# Nanobody mutations against a putative pterin-4-alpha-carbinolamine dehydratase

A phenylalanine on one strand of the target, a bacterial putative pterin-4-alpha-carbinolamine dehydratase, sat among the CDR2 side chains of the starting nanobody. All structures and outcomes here reflect a computed view of the interface, and none was measured in a lab.

Target sequence: MEKLNQQEIQAKMTELDPSWIIFGKFLHRELLFKNFVEAFSFITAVALLAEKANHHPNWNNAYNKVVIALSTHDADGITTKDFDLAKAIDKTALKYV

Starting nanobody: EVQLVESGGGLVQAGGSLRLSCAASGFTSRILATTWYRQAPGKEREWVAAIDSDGYTAYADSVKGRFTISRDNSKNTVYLQMNSLKPEDTAVYYCNVRVRSGRLSTIQYWGQGTQVTVSS

Co-folded model of the target and the binder:
């Protein structure tokens, strides 16, 4: 389990929604939904995907806002597991307007 | 009209200090993050330091402990304090601002860059 260097991360960022940013040792995205119900529905879907992958985000929610930060603790950085989950998150987000 | 203006670059000897400024104007959407990047001749652009809308900061390993990013909301300006400068820090430094363009999307804006040269 090996963290990616900055060049590898930058190259893989092109595979993600442009709204993802690199913030220290995290991939970071802020999403706004129409209301709390849609935000929580999104969170629930992502939680099930995270559990299936055995890889879980650091995240928070305030009303319609969801902030997601992905990192691999054991690697002290960003790994391919973070990118795989980010792609699943992007696919899930497409279901919302 | 959106503008990002970097300033504060220059020539400095190794061990010296510089403070870069990124002044933002004309933004109507919430700024989600401001990031300093740099690009040395013959190298790819790399991120250096970032500050988000909540004030959390992050640094590249190569500058941690030497550079400090900060924000003055009253002046809509982000600063990069660069201490203990090394020749390896020589680069054009770019300010990048990411703003929300929709509920699920963002766009980014770049400044024109400011040259930092650290002599032996």
């Amino acid at each position: 389990m090996e963290k990616l260097n900055q060049q590898e991360i930058q190259a893989k960022m092109t595979e993600l929604d442009p709204s993802w940013i690199i913030f220290g040792k995290f991939l970071h995205r802020e999403l706004l939904f129409k209301n709390f119900v849609e935000a929580f529905s999104f969170i629930t879907a992502v939680a099930l995907l995270a559990e299936k992958a055995n890889h879980h985000p650091n995240w928070n929610n305030a009303y319609n806002k969801v902030v997601i930060a992905l990192s691999t603790h054991d690697a002290d950085g960003i790994t391919t597991k973070d990118f795989d989950l980010a792609k699943a998150i992007d696919k899930t987000a497409l279901k919302y307007v | 009209e959106v503008q990002l203006v970097e300033s504060g670059g220059g020539l400095v000897q190794a061990g010296g200090s510089l403070r870069l400024s990124c002044a933002a104007s004309g933004f109507t959407s919430r700024i989600l993050a401001t990031t300093w990047y740099r690009q040395a001749p013959g190298k790819e652009r790399e991120w250096v330091a970032a500050i988000d809308s909540d004030g959390y900061t992050a640094y590249a390993d190569s500058v941690k402990g030497r550079f400090t990013i900060s924000r003055d909301n009253s002046k809509n300006t982000v600063y990069l304090q660069m201490n203990s400068l090394k020749p390896e820090d020589t680069a054009v430094y770019y300010c990048n601002v990411r703003v929300r363009s929709g509920r699920l999307s963002t766009i980014q804006y770049w400044g024109q860059g400011t040259q930092v040269t650290v002599s032996s």

Numbering runs sequentially along each chain, with no antibody scheme. The phenylalanine was target F23, touched by binder A50, D52, Y56 and A58. Binder framework residue W47 lay against target Q6, I22 and G24, while CDR3 reached the target loop around S19, the stretch from R29 to K34, and the C-terminal Y96 and V97. Each design was built from and compared with the reference, the best design so far.

## 1. A58I

A58I in CDR2 left predicted affinity about the same and was not kept. Alanine had touched target F23, and isoleucine reached F26 too. The pose shifted, adding packing elsewhere but losing hydrogen bonds from binder W47 and R98 and the salt bridge between binder R100 and target E30. These changes may have cancelled out.

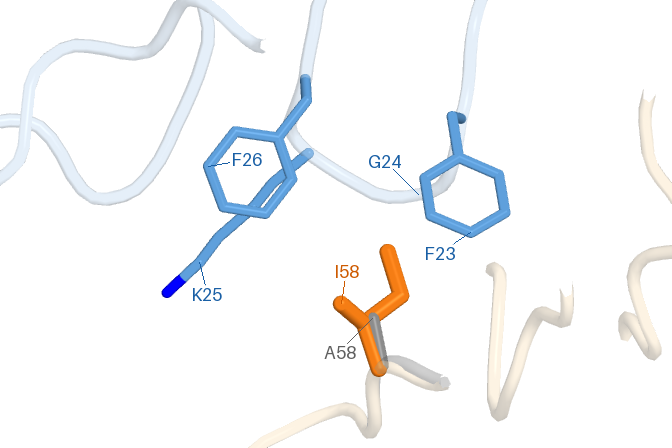
A58I beside target F23 to F26, with the old side chain gray, the new one orange and target residues blue. Here and below, any dashes link polar atoms that lie close in one sampled model; a bond that most other predictions lack is treated as absent in the text.

## 2. L104W

L104W in CDR3 was predicted to weaken binding. Leucine had nestled among target L31, F33, Y96 and V97, with its backbone hydrogen-bonded to S19 and R29. The variant could not be placed reliably, so its contacts are unknown, but tryptophan may be too large for this hydrophobic patch.

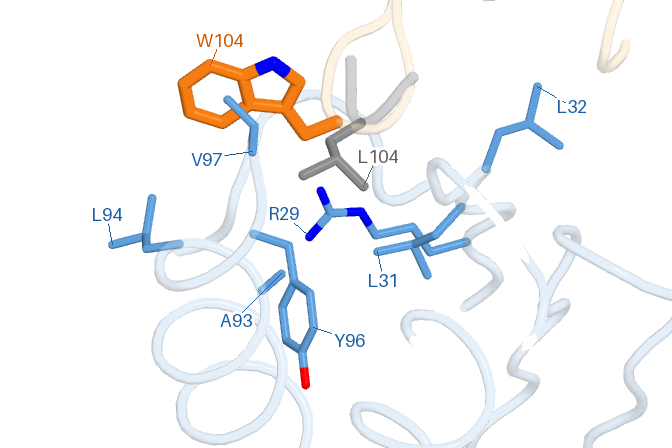
L104W overlaid on the earlier pose, near target L31, Y96 and V97.

## 3. R103S

With R103S in CDR3, predicted affinity was far lower. Arginine had lain along target L32, F33 and K34 and shared a backbone hydrogen bond with L32. No dependable pose emerged for serine, which perhaps offered too little surface to hold the loop there.

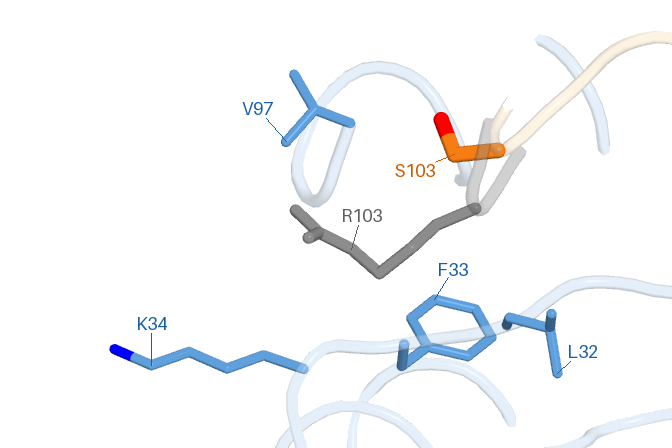
R103S near target L32, F33 and K34.

## 4. D52E

D52E in CDR2 scored below the reference. Aspartate had rested against target F23, whereas the glutamate variant's placement was uncertain. Because the charge was unchanged, the added length is the likelier cause.

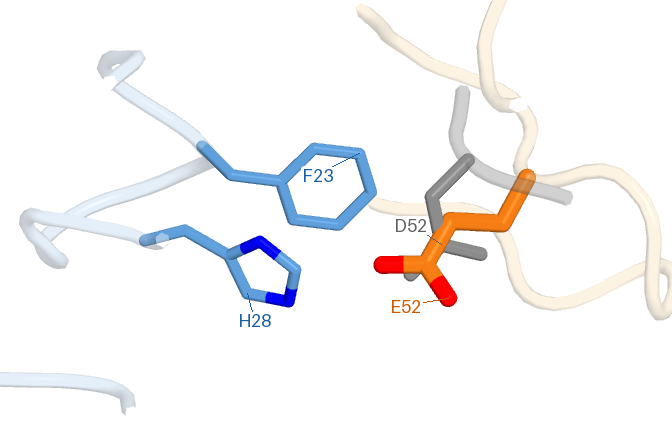
D52E beside target F23 and H28.

## 5. Y56H

Y56H in CDR2 was predicted to strengthen binding, and this design became the reference. Both tyrosine and histidine lay against target F23. The smaller ring may fit more comfortably, though the contacts do not explain the gain.

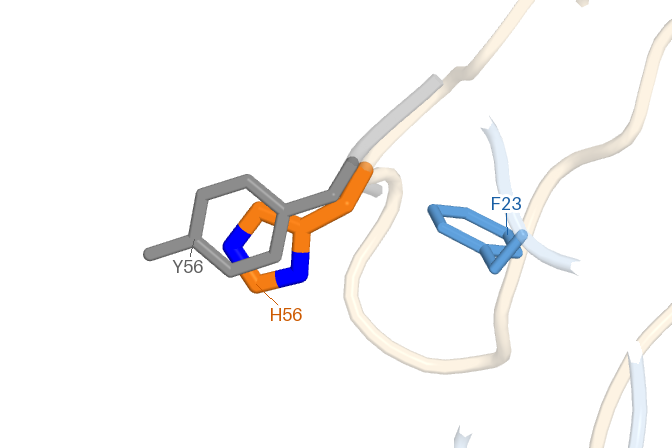
Y56H next to target F23.

## 6. A50V and R103Y

Together, A50V in CDR2 and R103Y in CDR3 scored level with the reference and were set aside. Valine preserved the contact with target F23, and tyrosine still covered target L32, F33 and K34. The backbone hydrogen bond to target L32 passed from binder position 103 to L104, while bonds to target Q10 and R29 disappeared. Compared with serine, this suggests that bulk mattered more than charge at 103.

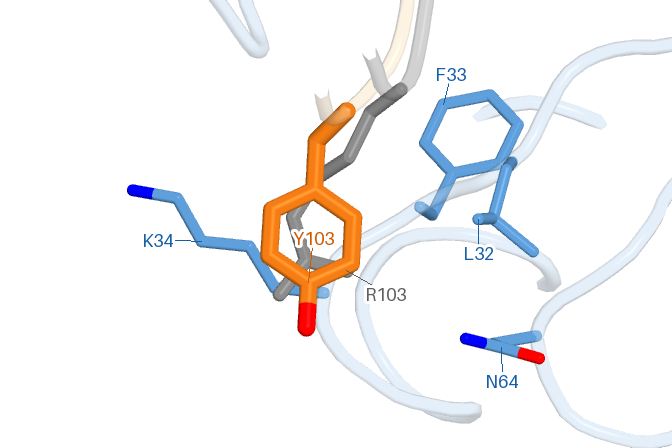
R103Y alongside target L32, F33 and K34.

## 7. D52W

D52W was predicted to impair binding severely. Aspartate had touched target F23, but tryptophan yielded no trustworthy pose. Both larger replacements at this CDR2 position had now fared poorly, which suggests limited room.

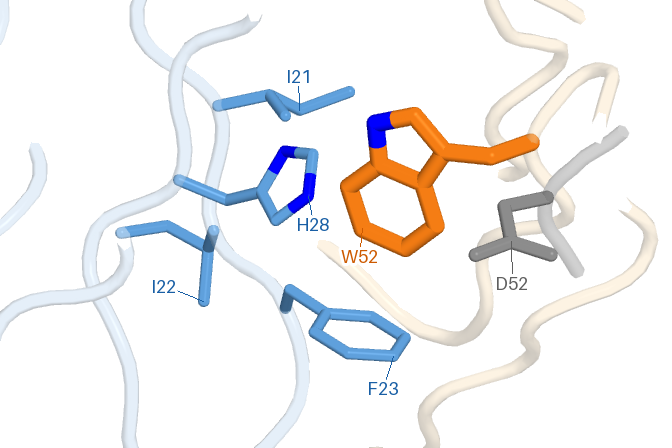
D52W near target I21, F23 and H28.

## 8. L32T and A58L

Predicted affinity was lower with L32T in CDR1 and A58L in CDR2. Threonine packed against target E30, which leucine had only grazed, and binder L58 reached target F26 as well as F23. Polar contacts formed elsewhere, but framework R45 and W47 lost their backbone hydrogen bonds to target Q10 and Q6. Loosening from that helix may have outweighed the gains, though neither mutation can be singled out.

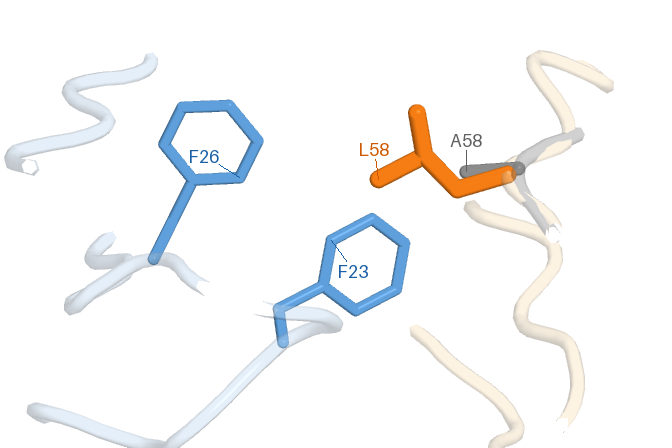
A58L beside target F23 and F26.

## 9. T106S

T106S in CDR3 scored above the reference and was carried forward with Y56H. Serine kept the backbone hydrogen bond to target S19 and replaced threonine's packing there with a side-chain hydrogen bond. Binder W47 lost packing against target Q6 but gained contacts with I22 and F23, and binder D54 formed a salt bridge with target K65. A smaller residue may settle more easily against the S19 loop.

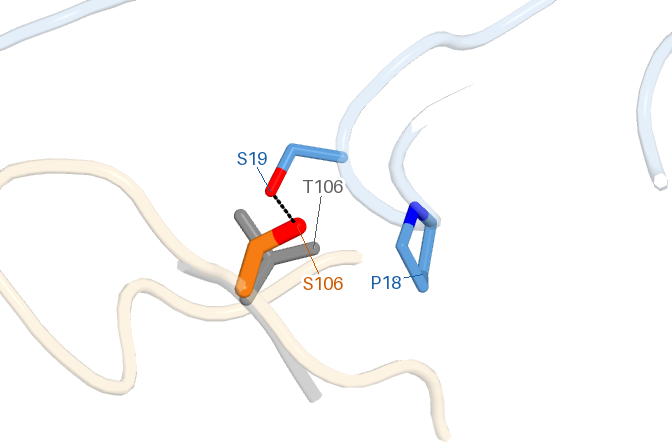
T106S next to target P18 and S19.

## 10. S105Y and S106N

The CDR3 pair S105Y and S106N was predicted to weaken binding greatly. Binder S105 had scarcely met target S19, whereas tyrosine reached D17 and V97. Asparagine touched target S19 and bonded to its backbone, replacing the hydrogen bonds of binder S106. Extra bulk may have strained this stretch, but each mutation's share is unknown.

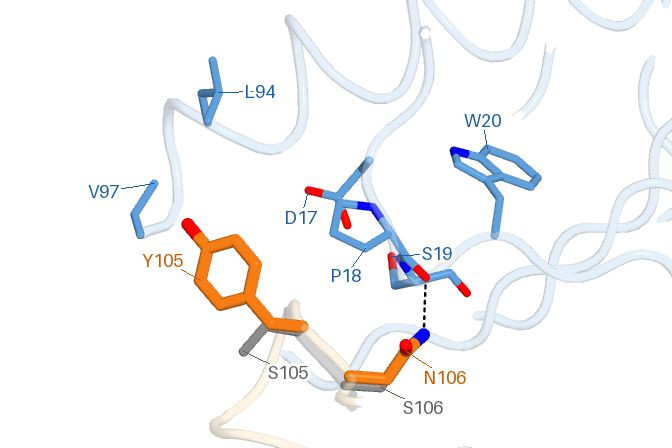
S105Y and S106N near target D17, S19 and V97.

## 11. G102R and S106A

With G102R and S106A in CDR3, predicted affinity was far higher, and both entered the reference. Position 102 had no consistent target contact before or after. Alanine simply packed against target S19, giving up serine's hydrogen bonds.

Elsewhere, binder R30, A33 and D52 gained contacts with target L32, I21 and H28, respectively. Binder R103 left target L32, and R100 lost its salt bridge to target E30. Replacing a flexible glycine may have reshaped the loop, or alanine may have seated it better; the two effects were not separated.

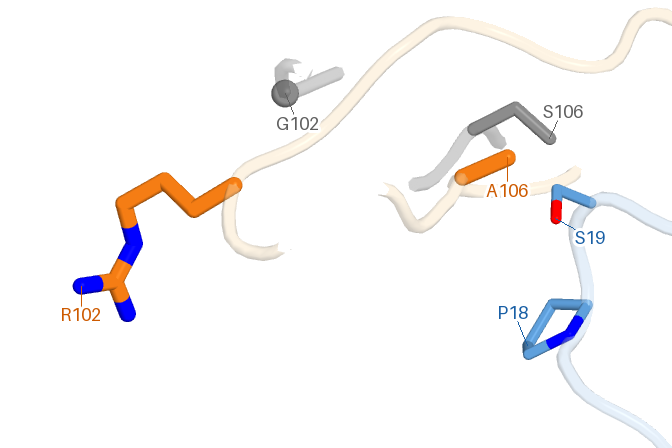
G102R and S106A, with target P18 and S19.

## 12. R103E

R103E made little difference to predicted affinity, so the reference stood. Arginine now rested against target V97, and glutamate did likewise. Tolerance of a reversed charge suggests that this contact used only the side chain's carbon stem.

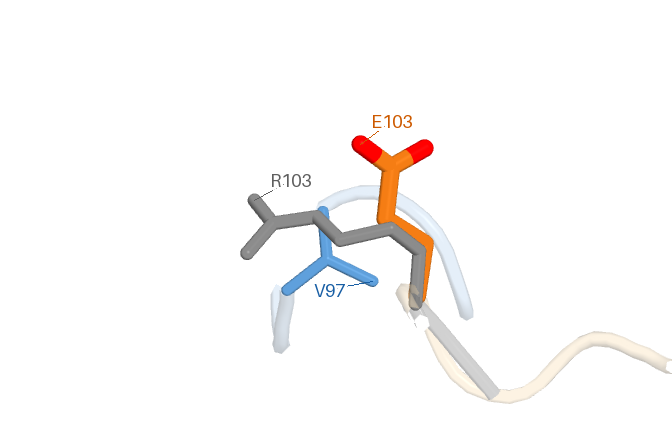
R103E beside target V97.

## 13. T57R

T57R in CDR2 scored on a par with the reference and was not adopted. Both residues only brushed target F23, so the position probably contributed little despite lying between two contacting neighbours.

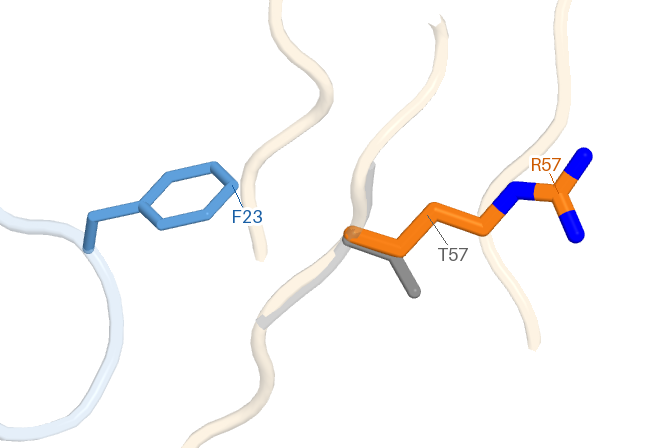
T57R near target F23.

## 14. S105K

S105K in CDR3 was predicted to impair binding. Serine by now formed a hydrogen bond with target D17, which lysine turned into a salt bridge. Binder R103 swapped target V97 for E38 and Y96, R100 lost its bond to the target L32 backbone, and L104 lost contact with target A93. Accommodating the long side chain may have cost more than the new charge pairs returned.

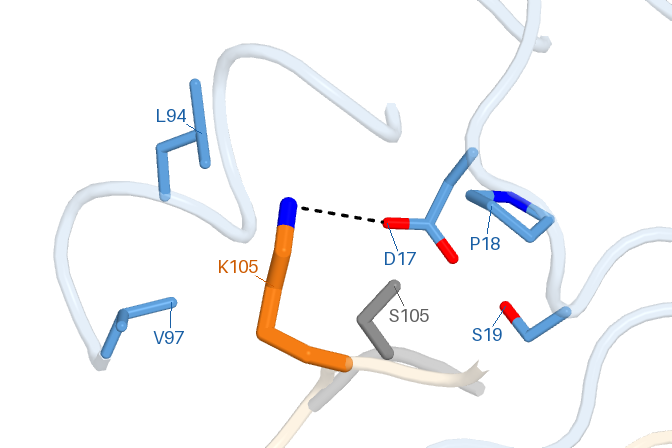
S105K near target D17, S19 and V97.

## 15. R103F

Predicted affinity was essentially unchanged by R103F, and arginine stayed. Phenylalanine touched target V97 just as arginine and glutamate had, suggesting little chemical preference among these larger side chains.

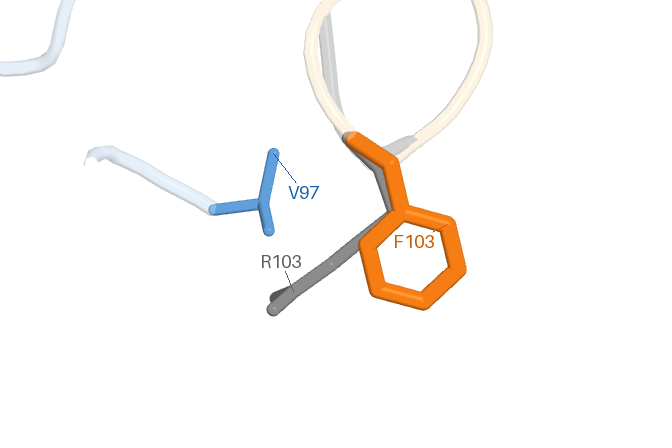
R103F beside target V97.

## 16. R30W and S105Q

Combining R30W in CDR1 with S105Q in CDR3 gave a design that scored below the reference. Tryptophan kept the packing against target L32 but exchanged arginine's salt bridge to E30 for a hydrogen bond. Glutamine lost serine's bond to target D17, and binder R103 moved as it had with S105K. Either mutation could account for the decline.

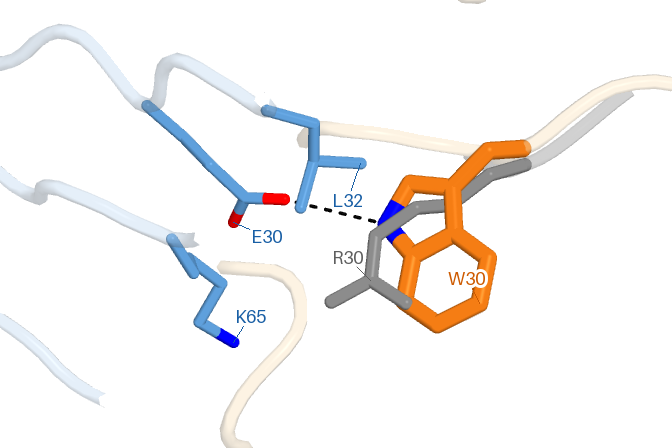
R30W near target E30, L32 and K65.

## The final design

Design 11 was the best overall, carrying Y56H, G102R and T106A relative to the start. Its predicted affinity was far higher than the starting nanobody's, and its interface was modelled with confidence.

Final sequence: EVQLVESGGGLVQAGGSLRLSCAASGFTSRILATTWYRQAPGKEREWVAAIDSDGHTAYADSVKGRFTISRDNSKNTVYLQMNSLKPEDTAVYYCNVRVRSRRLSAIQYWGQGTQVTVSS

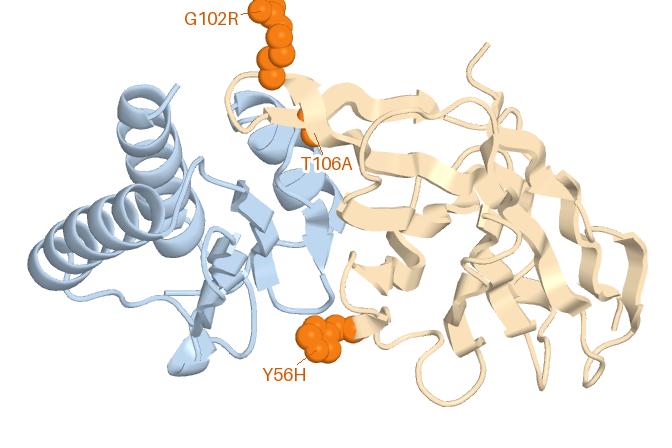
The final complex, with the target pale blue, the binder pale orange and the mutated side chains as orange spheres.

## What this target wants

The predictions favored a compact surround for target F23: binder A50, D52, H56 and A58, backed by W47. Histidine was preferred to tyrosine at 56, and designs with larger residues at 50 or 58 brought no gain.

In CDR3, they favored leucine at 104 against target L31, F33, A93, Y96 and V97, serine at 105 beside target D17, and a small residue at 106 against target S19, best of all alanine paired with R102. Position 103 accepted varied larger side chains.

The final model also held salt bridges from binder R30 and D54 to target E30 and K65, bonds from R98 and R100 to the target backbone, and framework backbone bonds to target Q6 and Q10. The predictions argued against enlarging 52, tryptophan at 104, serine at 103 in the starting pose, and probably long side chains at 105, even where they added a contact.